# Editing an antibody Fv against a DUF4224 domain-containing protein

Target, a DUF4224 domain-containing protein: MYLTAEQLSELTGLRPNQRAAIRRWLASRGWVFTTSATGFPQVLTRYHDARMMGQIAASQEQAAEIEPNYGAFAK

Starting Fv, numbered sequentially along each chain: VH: EVQLQQSGTVLARPGASVKMSCKASGYSFTLYAIHWVKQRPGQGLEWIGTIGPLSGSTSYNQKFKGKAKLTAVTSASTAYMEVSSLTNEDSAVYYCTRGSYSYDIGLEYWGQGTSVTVSS VL: DVLMTQTPLSLPVSLGDQASISCRSSQSLLHSNGDNLLEWYLQKPGQSPKLLIYKVSNRFSGVPDRFSGSGSGTDFTLKISRVEAEDLGVYYCFQNYNGFTFGGGTKLEIK

Folding the sequences together gives this model.
Amino acid sequence: MYLTAEQLSELTGLRPNQRAAIRRWLASRGWVFTTSATGFPQVLTRYHDARMMGQIAASQEQAAEIEPNYGAFAK
Amino acid sequence: EVQLQQSGTVLARPGASVKMSCKASGYSFTLYAIHWVKQRPGQGLEWIGTIGPLSGSTSYNQKFKGKAKLTAVTSASTAYMEVSSLTNEDSAVYYCTRGSYSYDIGLEYWGQGTSVTVSS
Amino acid sequence: DVLMTQTPLSLPVSLGDQASISCRSSQSLLHSNGDNLLEWYLQKPGQSPKLLIYKVSNRFSGVPDRFSGSGSGTDFTLKISRVEAEDLGVYYCFQNYNGFTFGGGTKLEIK
């Protein structure tokens, strides 16, 4: 479902519990994520893979791919 | 240190298949996509396809659908490409390459290439 | 598919010359976030390709400042201000905006 703290740590080079720093790292590079009630950044594994495969740009249009109201016709 | 070590030179006959490997080290294999690139002798570079080792998702250049098959074994940190129904047009060096943490930073690390020669 | 056309095919130079390599795409590489998703690679004889430039003008780590990239939309240029022997090889442009496509290559060689 979501990347683990260890996977986020490896991706960012930050320690797994540096929640605010990880969120800033993700936001500054245009990653789409949500935040848990405890402040932990939540990145979907499907989104991570699509981004690493060059299928998702760092834009608001890519954020809509995760939300139910985004359609295949949003071009 | 990130390294991509590819399997050795292959001599094959027309109609056969070849399966080559790309062993990754120095990073978490499941965090980054592996791309495959073809280069015929004296020719340019051609993107074949991509595999996301965390999900196993694949994306192919339409030209190579049905010709190339990408797989990965995460426990061995190894990506594979199988090229089927070999012809002389498949004689090439095949590279694996790892993308970066972001789509906006390109193909950062490259394997040394696997040479495939198809001859009758 | 996005087609990538490089010119010239071969670029003979003397050491110390400026060199300029052109890349044209069949469709705009401009992403909605304002970035053009265009990269440059160098392949030296007998070696794997190496990344030089990403997002048109950003030099990858370790790339000398004599390499510079420019352009937008469909027209892009790589310039080398003073060619050195280590710069010889084949240069490729590459797009990752819509699928993935390499240009046909430009061979930089001593005349």

All structures and binding changes were computed, and none was measured.

## Round 1: VH serine 28 to arginine, VL histidine 31 to leucine

According to the prediction, these CDR-H1 and CDR-L1 edits made the binder no better or worse at holding the target. Neither version docked reliably, and the starting design remained the incumbent.

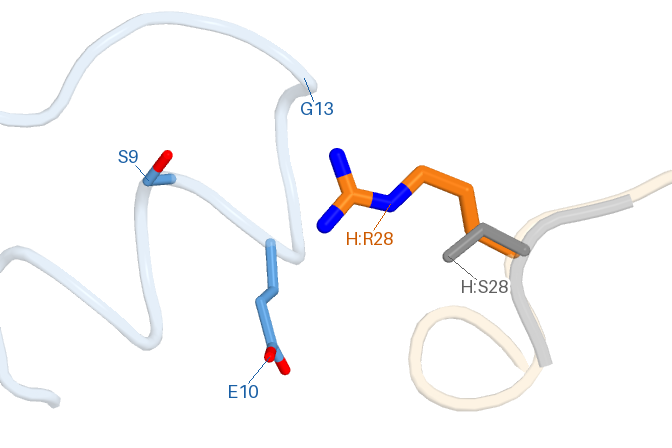
VH serine 28 to arginine near target Ser9, Glu10 and Gly13, with the old side chain gray, the new one orange and target residues blue. Here and below, any dashes link polar atoms that lie close in one sampled model; the text goes by what most predictions agree on, which may be fewer bonds.

## Round 2: VH glycine 52 to tyrosine, VL phenylalanine 100 to tyrosine

For these CDR-H2 and CDR-L3 tyrosines, the model indicated impaired binding. The pose stayed uncertain, so contacts offered no explanation.

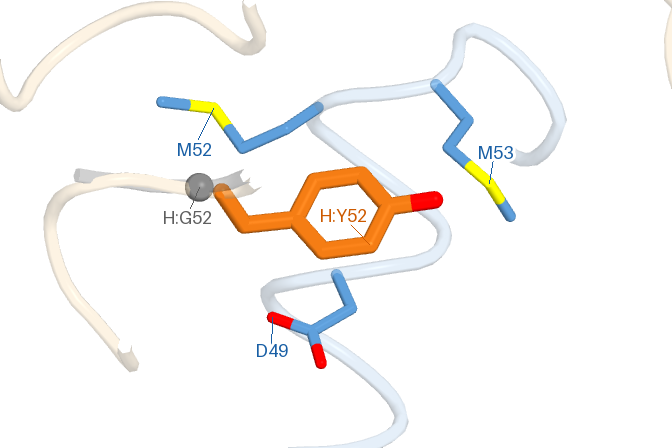
VH glycine 52 to tyrosine near target Asp49, Met52 and Met53.

## Round 3: VH threonine 30 to aspartate, glycine 52 to aspartate and serine 102 to glycine

Evaluated together, these edits, one in each VH CDR, hurt predicted binding. They added negative charge, but no dependable pose revealed its effect.

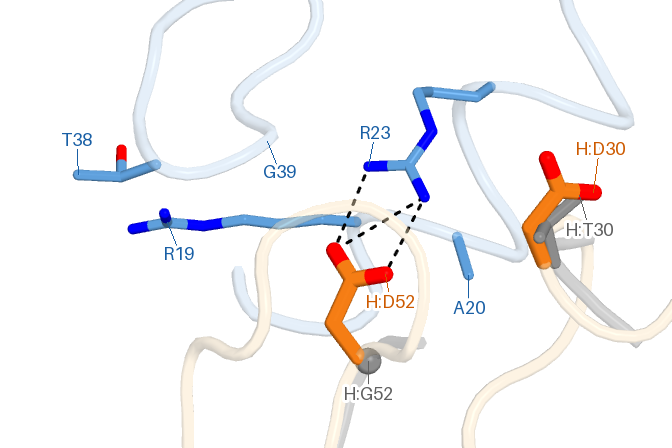
VH threonine 30 and glycine 52 to aspartate near target Arg19, Arg23 and Thr38.

## Round 4: VL leucine 38 to phenylalanine and asparagine 96 to arginine

The binder with this pair was a comparable predicted hit to the incumbent, which was retained. Neither Phe38 (CDR-L1) nor Arg96 (CDR-L3) touched the target consistently.

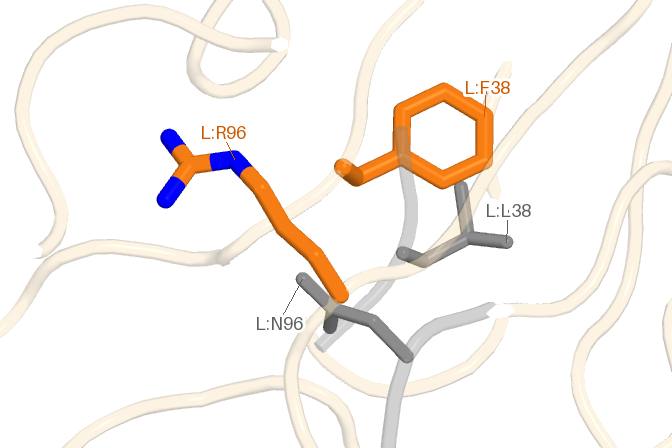
VL leucine 38 to phenylalanine and asparagine 96 to arginine, with no target residue within drawing range.

## Round 5: VH leucine 31 to tyrosine and serine 57 to isoleucine

Computationally, the binder carrying these larger CDR-H1 and CDR-H2 side chains bound less favorably than the incumbent. Its placement was too uncertain to show why.

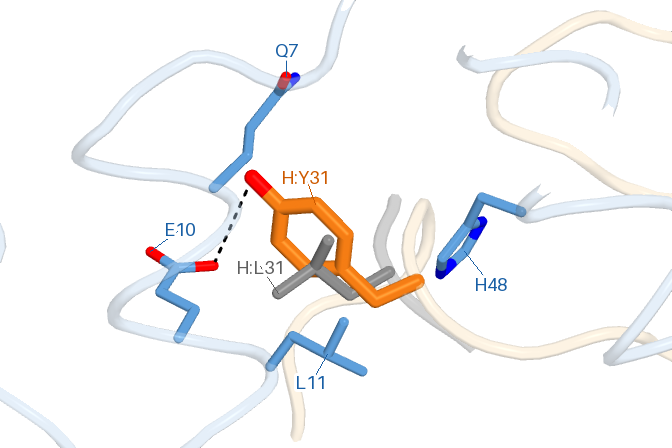
VH leucine 31 to tyrosine near target Glu10, Leu11 and His48.

## Round 6: VH serine 28 to threonine and histidine 35 to phenylalanine

This CDR-H1 pair was predicted to improve the binder's hold, and the design became the incumbent. A defined pose emerged, with VH Phe35 against target Met53 and VH Thr28 grazing target Glu10. A nonpolar ring plausibly suited methionine better than polar histidine had, although neither edit was tested alone.

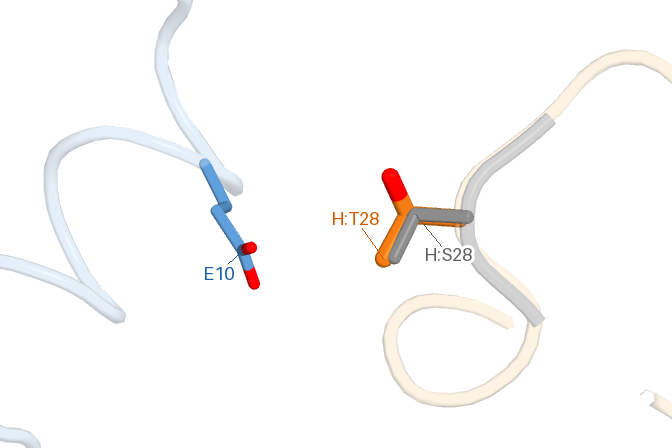
VH serine 28 to threonine near target Glu10.

## Round 7: VH phenylalanine 35 to glutamine and serine 55 to arginine

Model output for this pair showed essentially unaltered binding, and the incumbent stayed. VH Gln35 lost the contact with target Met53. In CDR-H2, Arg55 rested against target Asp49 without serine's hydrogen bonds. The pose shifted, and new hydrogen bonds from VH Ser57 to target Asp49 and the VH Leu31 backbone to target His48 may have compensated.

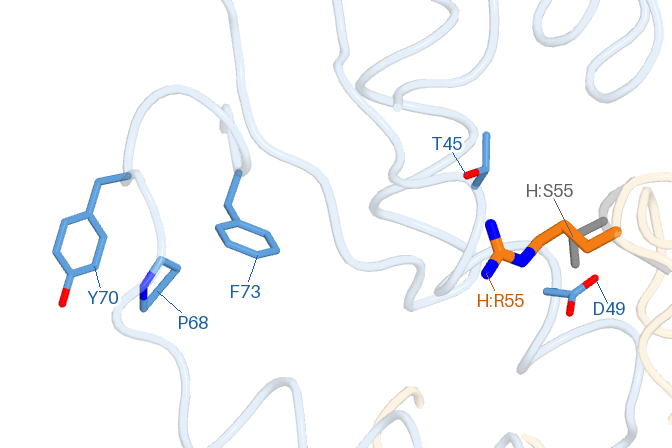
VH serine 55 to arginine near target Thr45, Asp49 and Tyr70.

## Round 8: VH leucine 31 to aspartate and phenylalanine 35 to isoleucine

On evaluation, these edits hurt predicted binding severely, and the pose became unreliable. VH Leu31 had lain against target Glu10 and Leu11, where aspartate would face a like charge and a hydrocarbon. Losing the ring beside target Met53 may also have contributed.

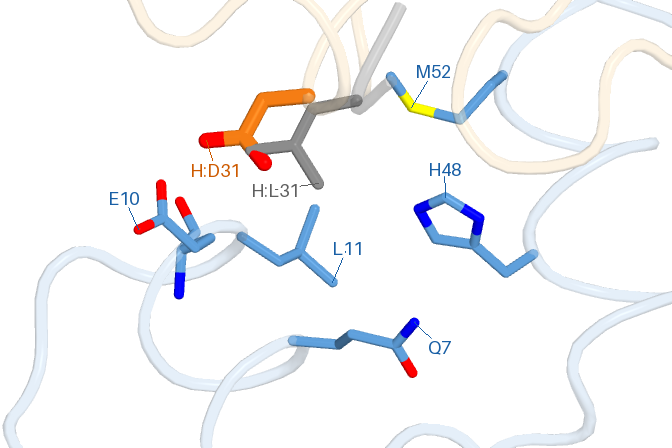
VH leucine 31 to aspartate near target Glu10, Leu11 and His48.

## Round 9: VH threonine 58 to valine, VL histidine 31 to tyrosine

This variant was a weaker predicted hit than the incumbent. VH Thr58 (CDR-H2) had brushed target Met53 and Asn69, and VL His31 had contacted target Ala57. The variant lacked a settled pose, leaving the cause unclear.

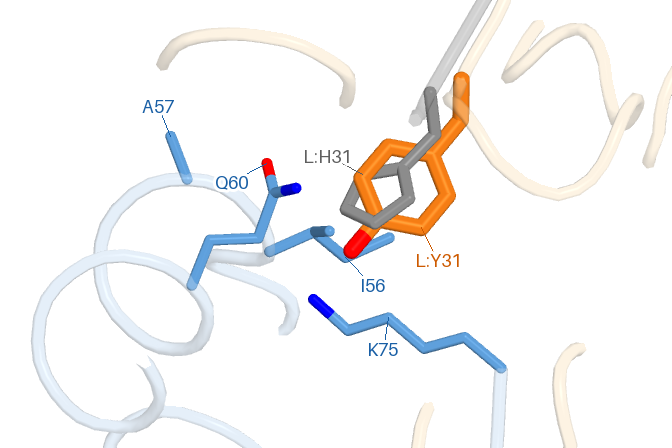
VL histidine 31 to tyrosine near target Ile56, Ala57 and Gln60.

## Round 10: VH leucine 31 to valine and serine 102 to tryptophan

Computationally, this variant bound comparably to the incumbent and was not kept. VH Val31 preserved the packing on target Glu10 and Leu11. In CDR-H3, Trp102 reached beyond serine's partner, target Met52, to Leu11 and Trp25. Lost contacts with target Ile56 and Ala72 may have offset that gain.

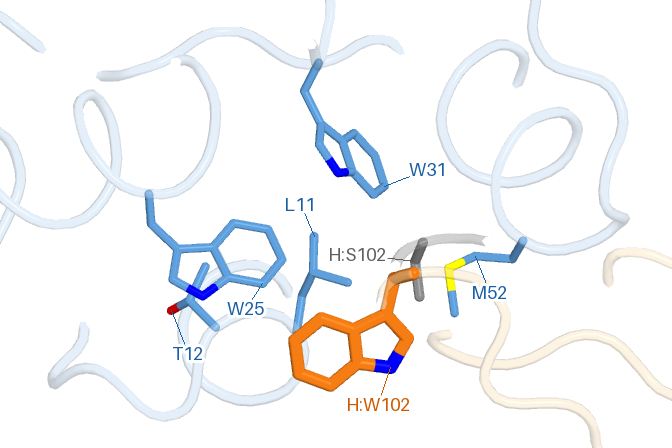
VH serine 102 to tryptophan near target Leu11, Trp25 and Met52.

## Round 11: VH serine 55 to isoleucine and serine 102 to aspartate

According to the prediction, this pair made the binder better at holding the target, giving a new incumbent. VH Ile55 gave up serine's side-chain hydrogen bond to target Asp49 but kept the backbone one. It packed against target Thr45, Arg46, Asp49, Pro68 and Tyr70, and bonded backbone to backbone with Asn69. VH Asp102 exchanged contact with target Met52 for a salt bridge to Arg51. Either nonpolar burial or charge pairing could have helped.

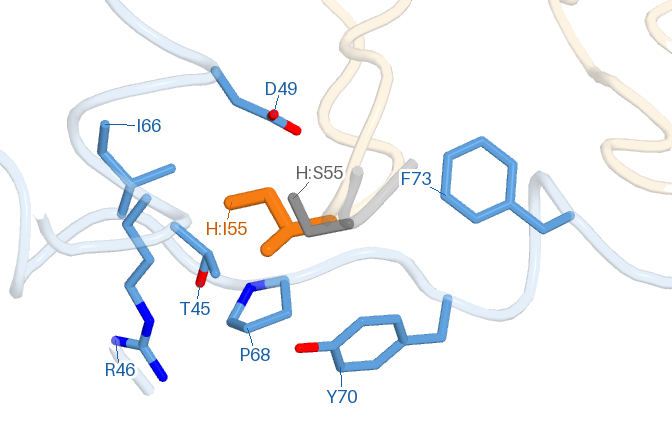
VH serine 55 to isoleucine near target Thr45, Arg46, Asp49 and Tyr70.

## Round 12: VH threonine 30 to lysine and isoleucine 55 to asparagine

The model reported impaired binding for this pair. VH Asn55 hydrogen-bonded to target Asp49 but lost isoleucine's broad packing, the likelier cause. In CDR-H1, Lys30 only skimmed target Gln7, as threonine had skimmed His48.

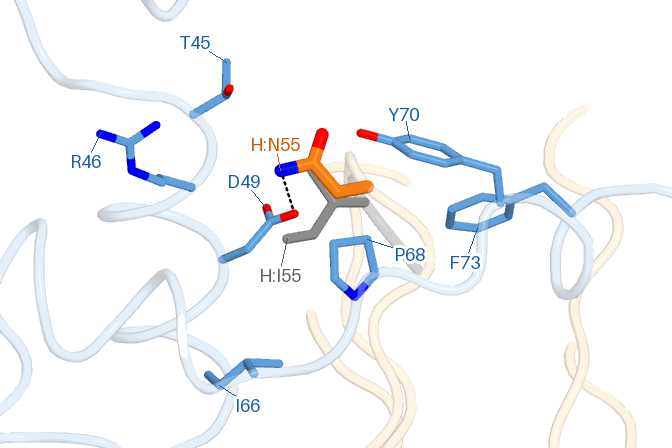
VH isoleucine 55 to asparagine near target Thr45, Asp49 and Tyr70.

## Round 13: VH glycine 52 to leucine, VL tyrosine 97 to arginine

When evaluated, this combination hurt predicted binding. VH Leu52 pressed on target Asp49, Met52 and Met53, but the pose moved and VH Ala33 lost both methionines. Glycine's small size may have allowed a closer approach. VL Arg97 (CDR-L3) made only marginal contact with target Gln55, where tyrosine had no stable partner.

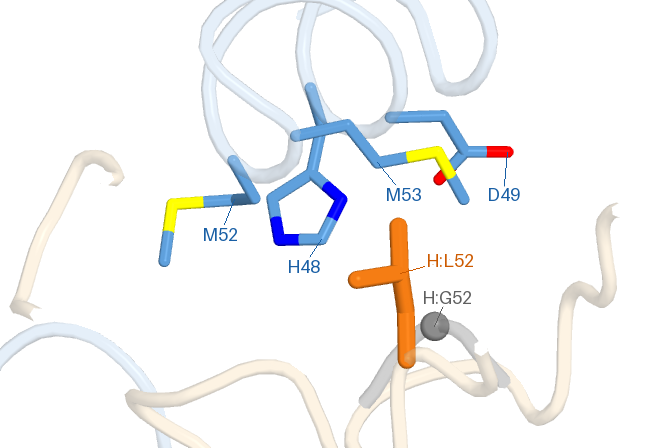
VH glycine 52 to leucine near target Asp49, Met52 and Met53.

## Round 14: VH threonine 30 to lysine and isoleucine 55 to asparagine, VL valine 56 to alanine

This binder was a weaker predicted hit than the incumbent. VL position 56 (CDR-L2) had no lasting target contact with either residue. As in round 12, VH Lys30 hardly engaged, and VH Asn55 retained only target Asp49, again suggesting that the lost packing mattered.

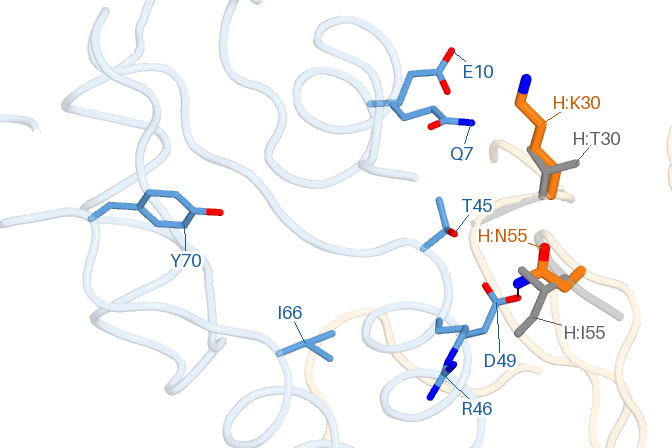
VH threonine 30 to lysine and isoleucine 55 to asparagine near target Gln7, Glu10 and Asp49.

## Round 15: VH tyrosine 101 to arginine and aspartate 102 to glutamate

Computationally, this CDR-H3 variant bound less favorably than the incumbent. VH Arg101 traded tyrosine's packing on target Trp25 for contact with Leu11, including a hydrogen bond to its backbone. The longer VH Glu102 paired with target Arg29 instead of Arg51. The new partners apparently did not replace the old.

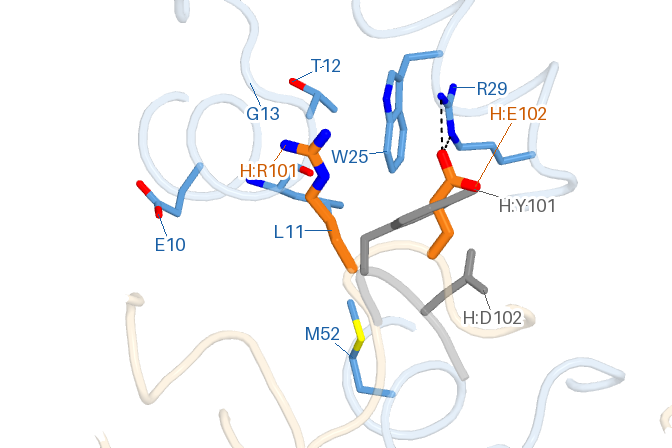
VH tyrosine 101 to arginine and aspartate 102 to glutamate near target Leu11, Trp25 and Arg29.

## Round 16: VH phenylalanine 35 to isoleucine and isoleucine 55 to leucine

These edits were predicted to make the binder far worse at holding the target. VH Ile35 and Ala33 both lost target Met53, while VH Leu55 packed only on target Thr45 and Asp49, without isoleucine's backbone bonds. Both large losses so far involved Ile35, suggesting that it substituted poorly for the ring.

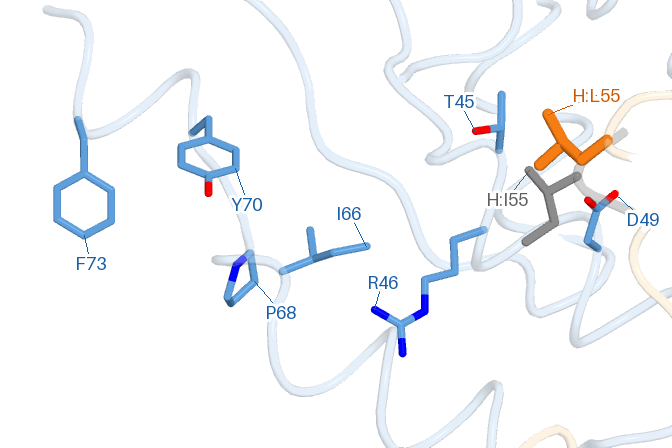
VH isoleucine 55 to leucine near target Thr45, Arg46 and Asp49.

## Round 17: VH threonine 28 to serine, threonine 30 to lysine and tyrosine 103 to threonine

Model output for this trio indicated improved binding, and it was carried forward. VH Lys30 now formed a salt bridge with target Glu10, while the restored VH Ser28 made no steady contact. In CDR-H3, Thr103 surrendered tyrosine's packing on target Arg51, Gly54 and Ile56, merely brushing Arg29 and Arg51. VH Tyr101 left target Trp25 for Gly54 and a backbone hydrogen bond to Arg51. The smaller residue may have let the loop resettle, but no edit was isolated.

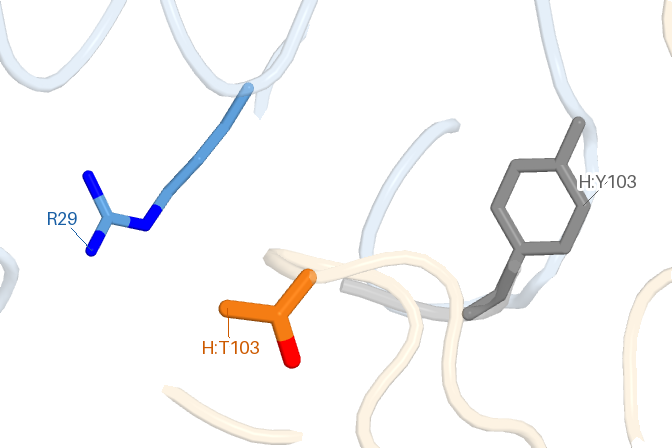
VH tyrosine 103 to threonine near target Arg29.

## Round 18: VH isoleucine 55 to leucine and glycine 56 to alanine

On evaluation, these CDR-H2 edits helped predicted binding and were kept. VH Leu55 packed on target Thr45, Arg46 and Asp49 and retained the backbone bond to Asp49, but lost Pro68, Asn69 and Tyr70. VH Ala56, like glycine, scarcely touched the target, while VH Leu54 gained target Gln7. Contacts did not clearly explain the improvement, though leucine's acceptance here cast further suspicion on Ile35 in round 16.

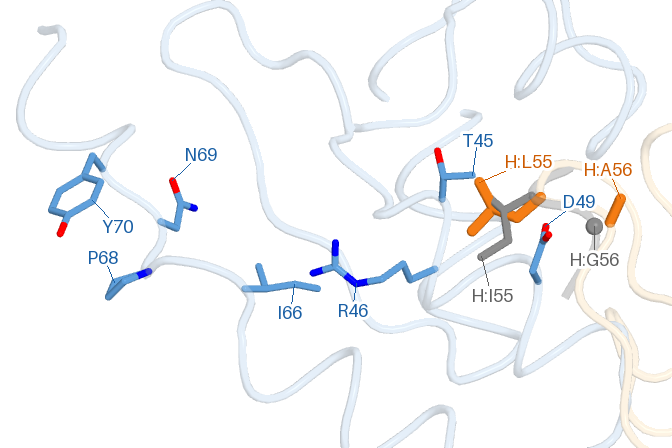
VH isoleucine 55 to leucine and glycine 56 to alanine near target Thr45, Arg46 and Asp49.

## The final design and the target's preferences

The round 18 design was best overall, with a confidently modelled interface and far better predicted binding than the start. It carried VH Lys30, Phe35, Leu55, Ala56, Asp102 and Thr103, with VL unchanged.

Final design: VH: EVQLQQSGTVLARPGASVKMSCKASGYSFKLYAIFWVKQRPGQGLEWIGTIGPLLASTSYNQKFKGKAKLTAVTSASTAYMEVSSLTNEDSAVYYCTRGSYDTDIGLEYWGQGTSVTVSS VL: DVLMTQTPLSLPVSLGDQASISCRSSQSLLHSNGDNLLEWYLQKPGQSPKLLIYKVSNRFSGVPDRFSGSGSGTDFTLKISRVEAEDLGVYYCFQNYNGFTFGGGTKLEIK

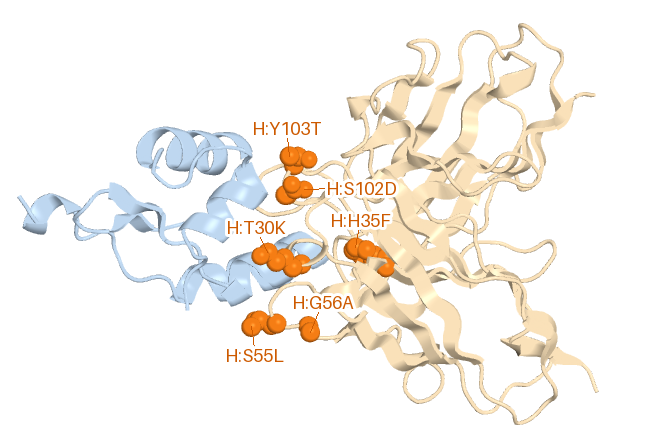
The final complex, with the target pale blue, the binder pale orange and side chains differing from the start as orange spheres.

The predictions favored nonpolar cover over the target's helices. VH Tyr32, Ala33, Phe35 and Thr50 covered target Met52 and Met53, and a small aliphatic residue at VH 31 met target Leu11. Leucine or isoleucine suited VH 55, beside target Thr45 and Arg46, with the CDR-H2 backbone bonding to target Asp49. VL His31 and Leu37 covered target Ile56.

They also favored complementary charge: lysine at VH 30 opposite target Glu10, and an acidic CDR-H3 near target Arg51. In the final model, VH Asp104 supplied that salt bridge, while VH Asp102 bonded through its backbone to target Trp31 and Arg51.

Although always tested alongside other edits, the choices disfavored by the predictions were isoleucine at VH 35, aspartate or tyrosine at VH 31, asparagine at VH 55, and every tested replacement for VH Gly52.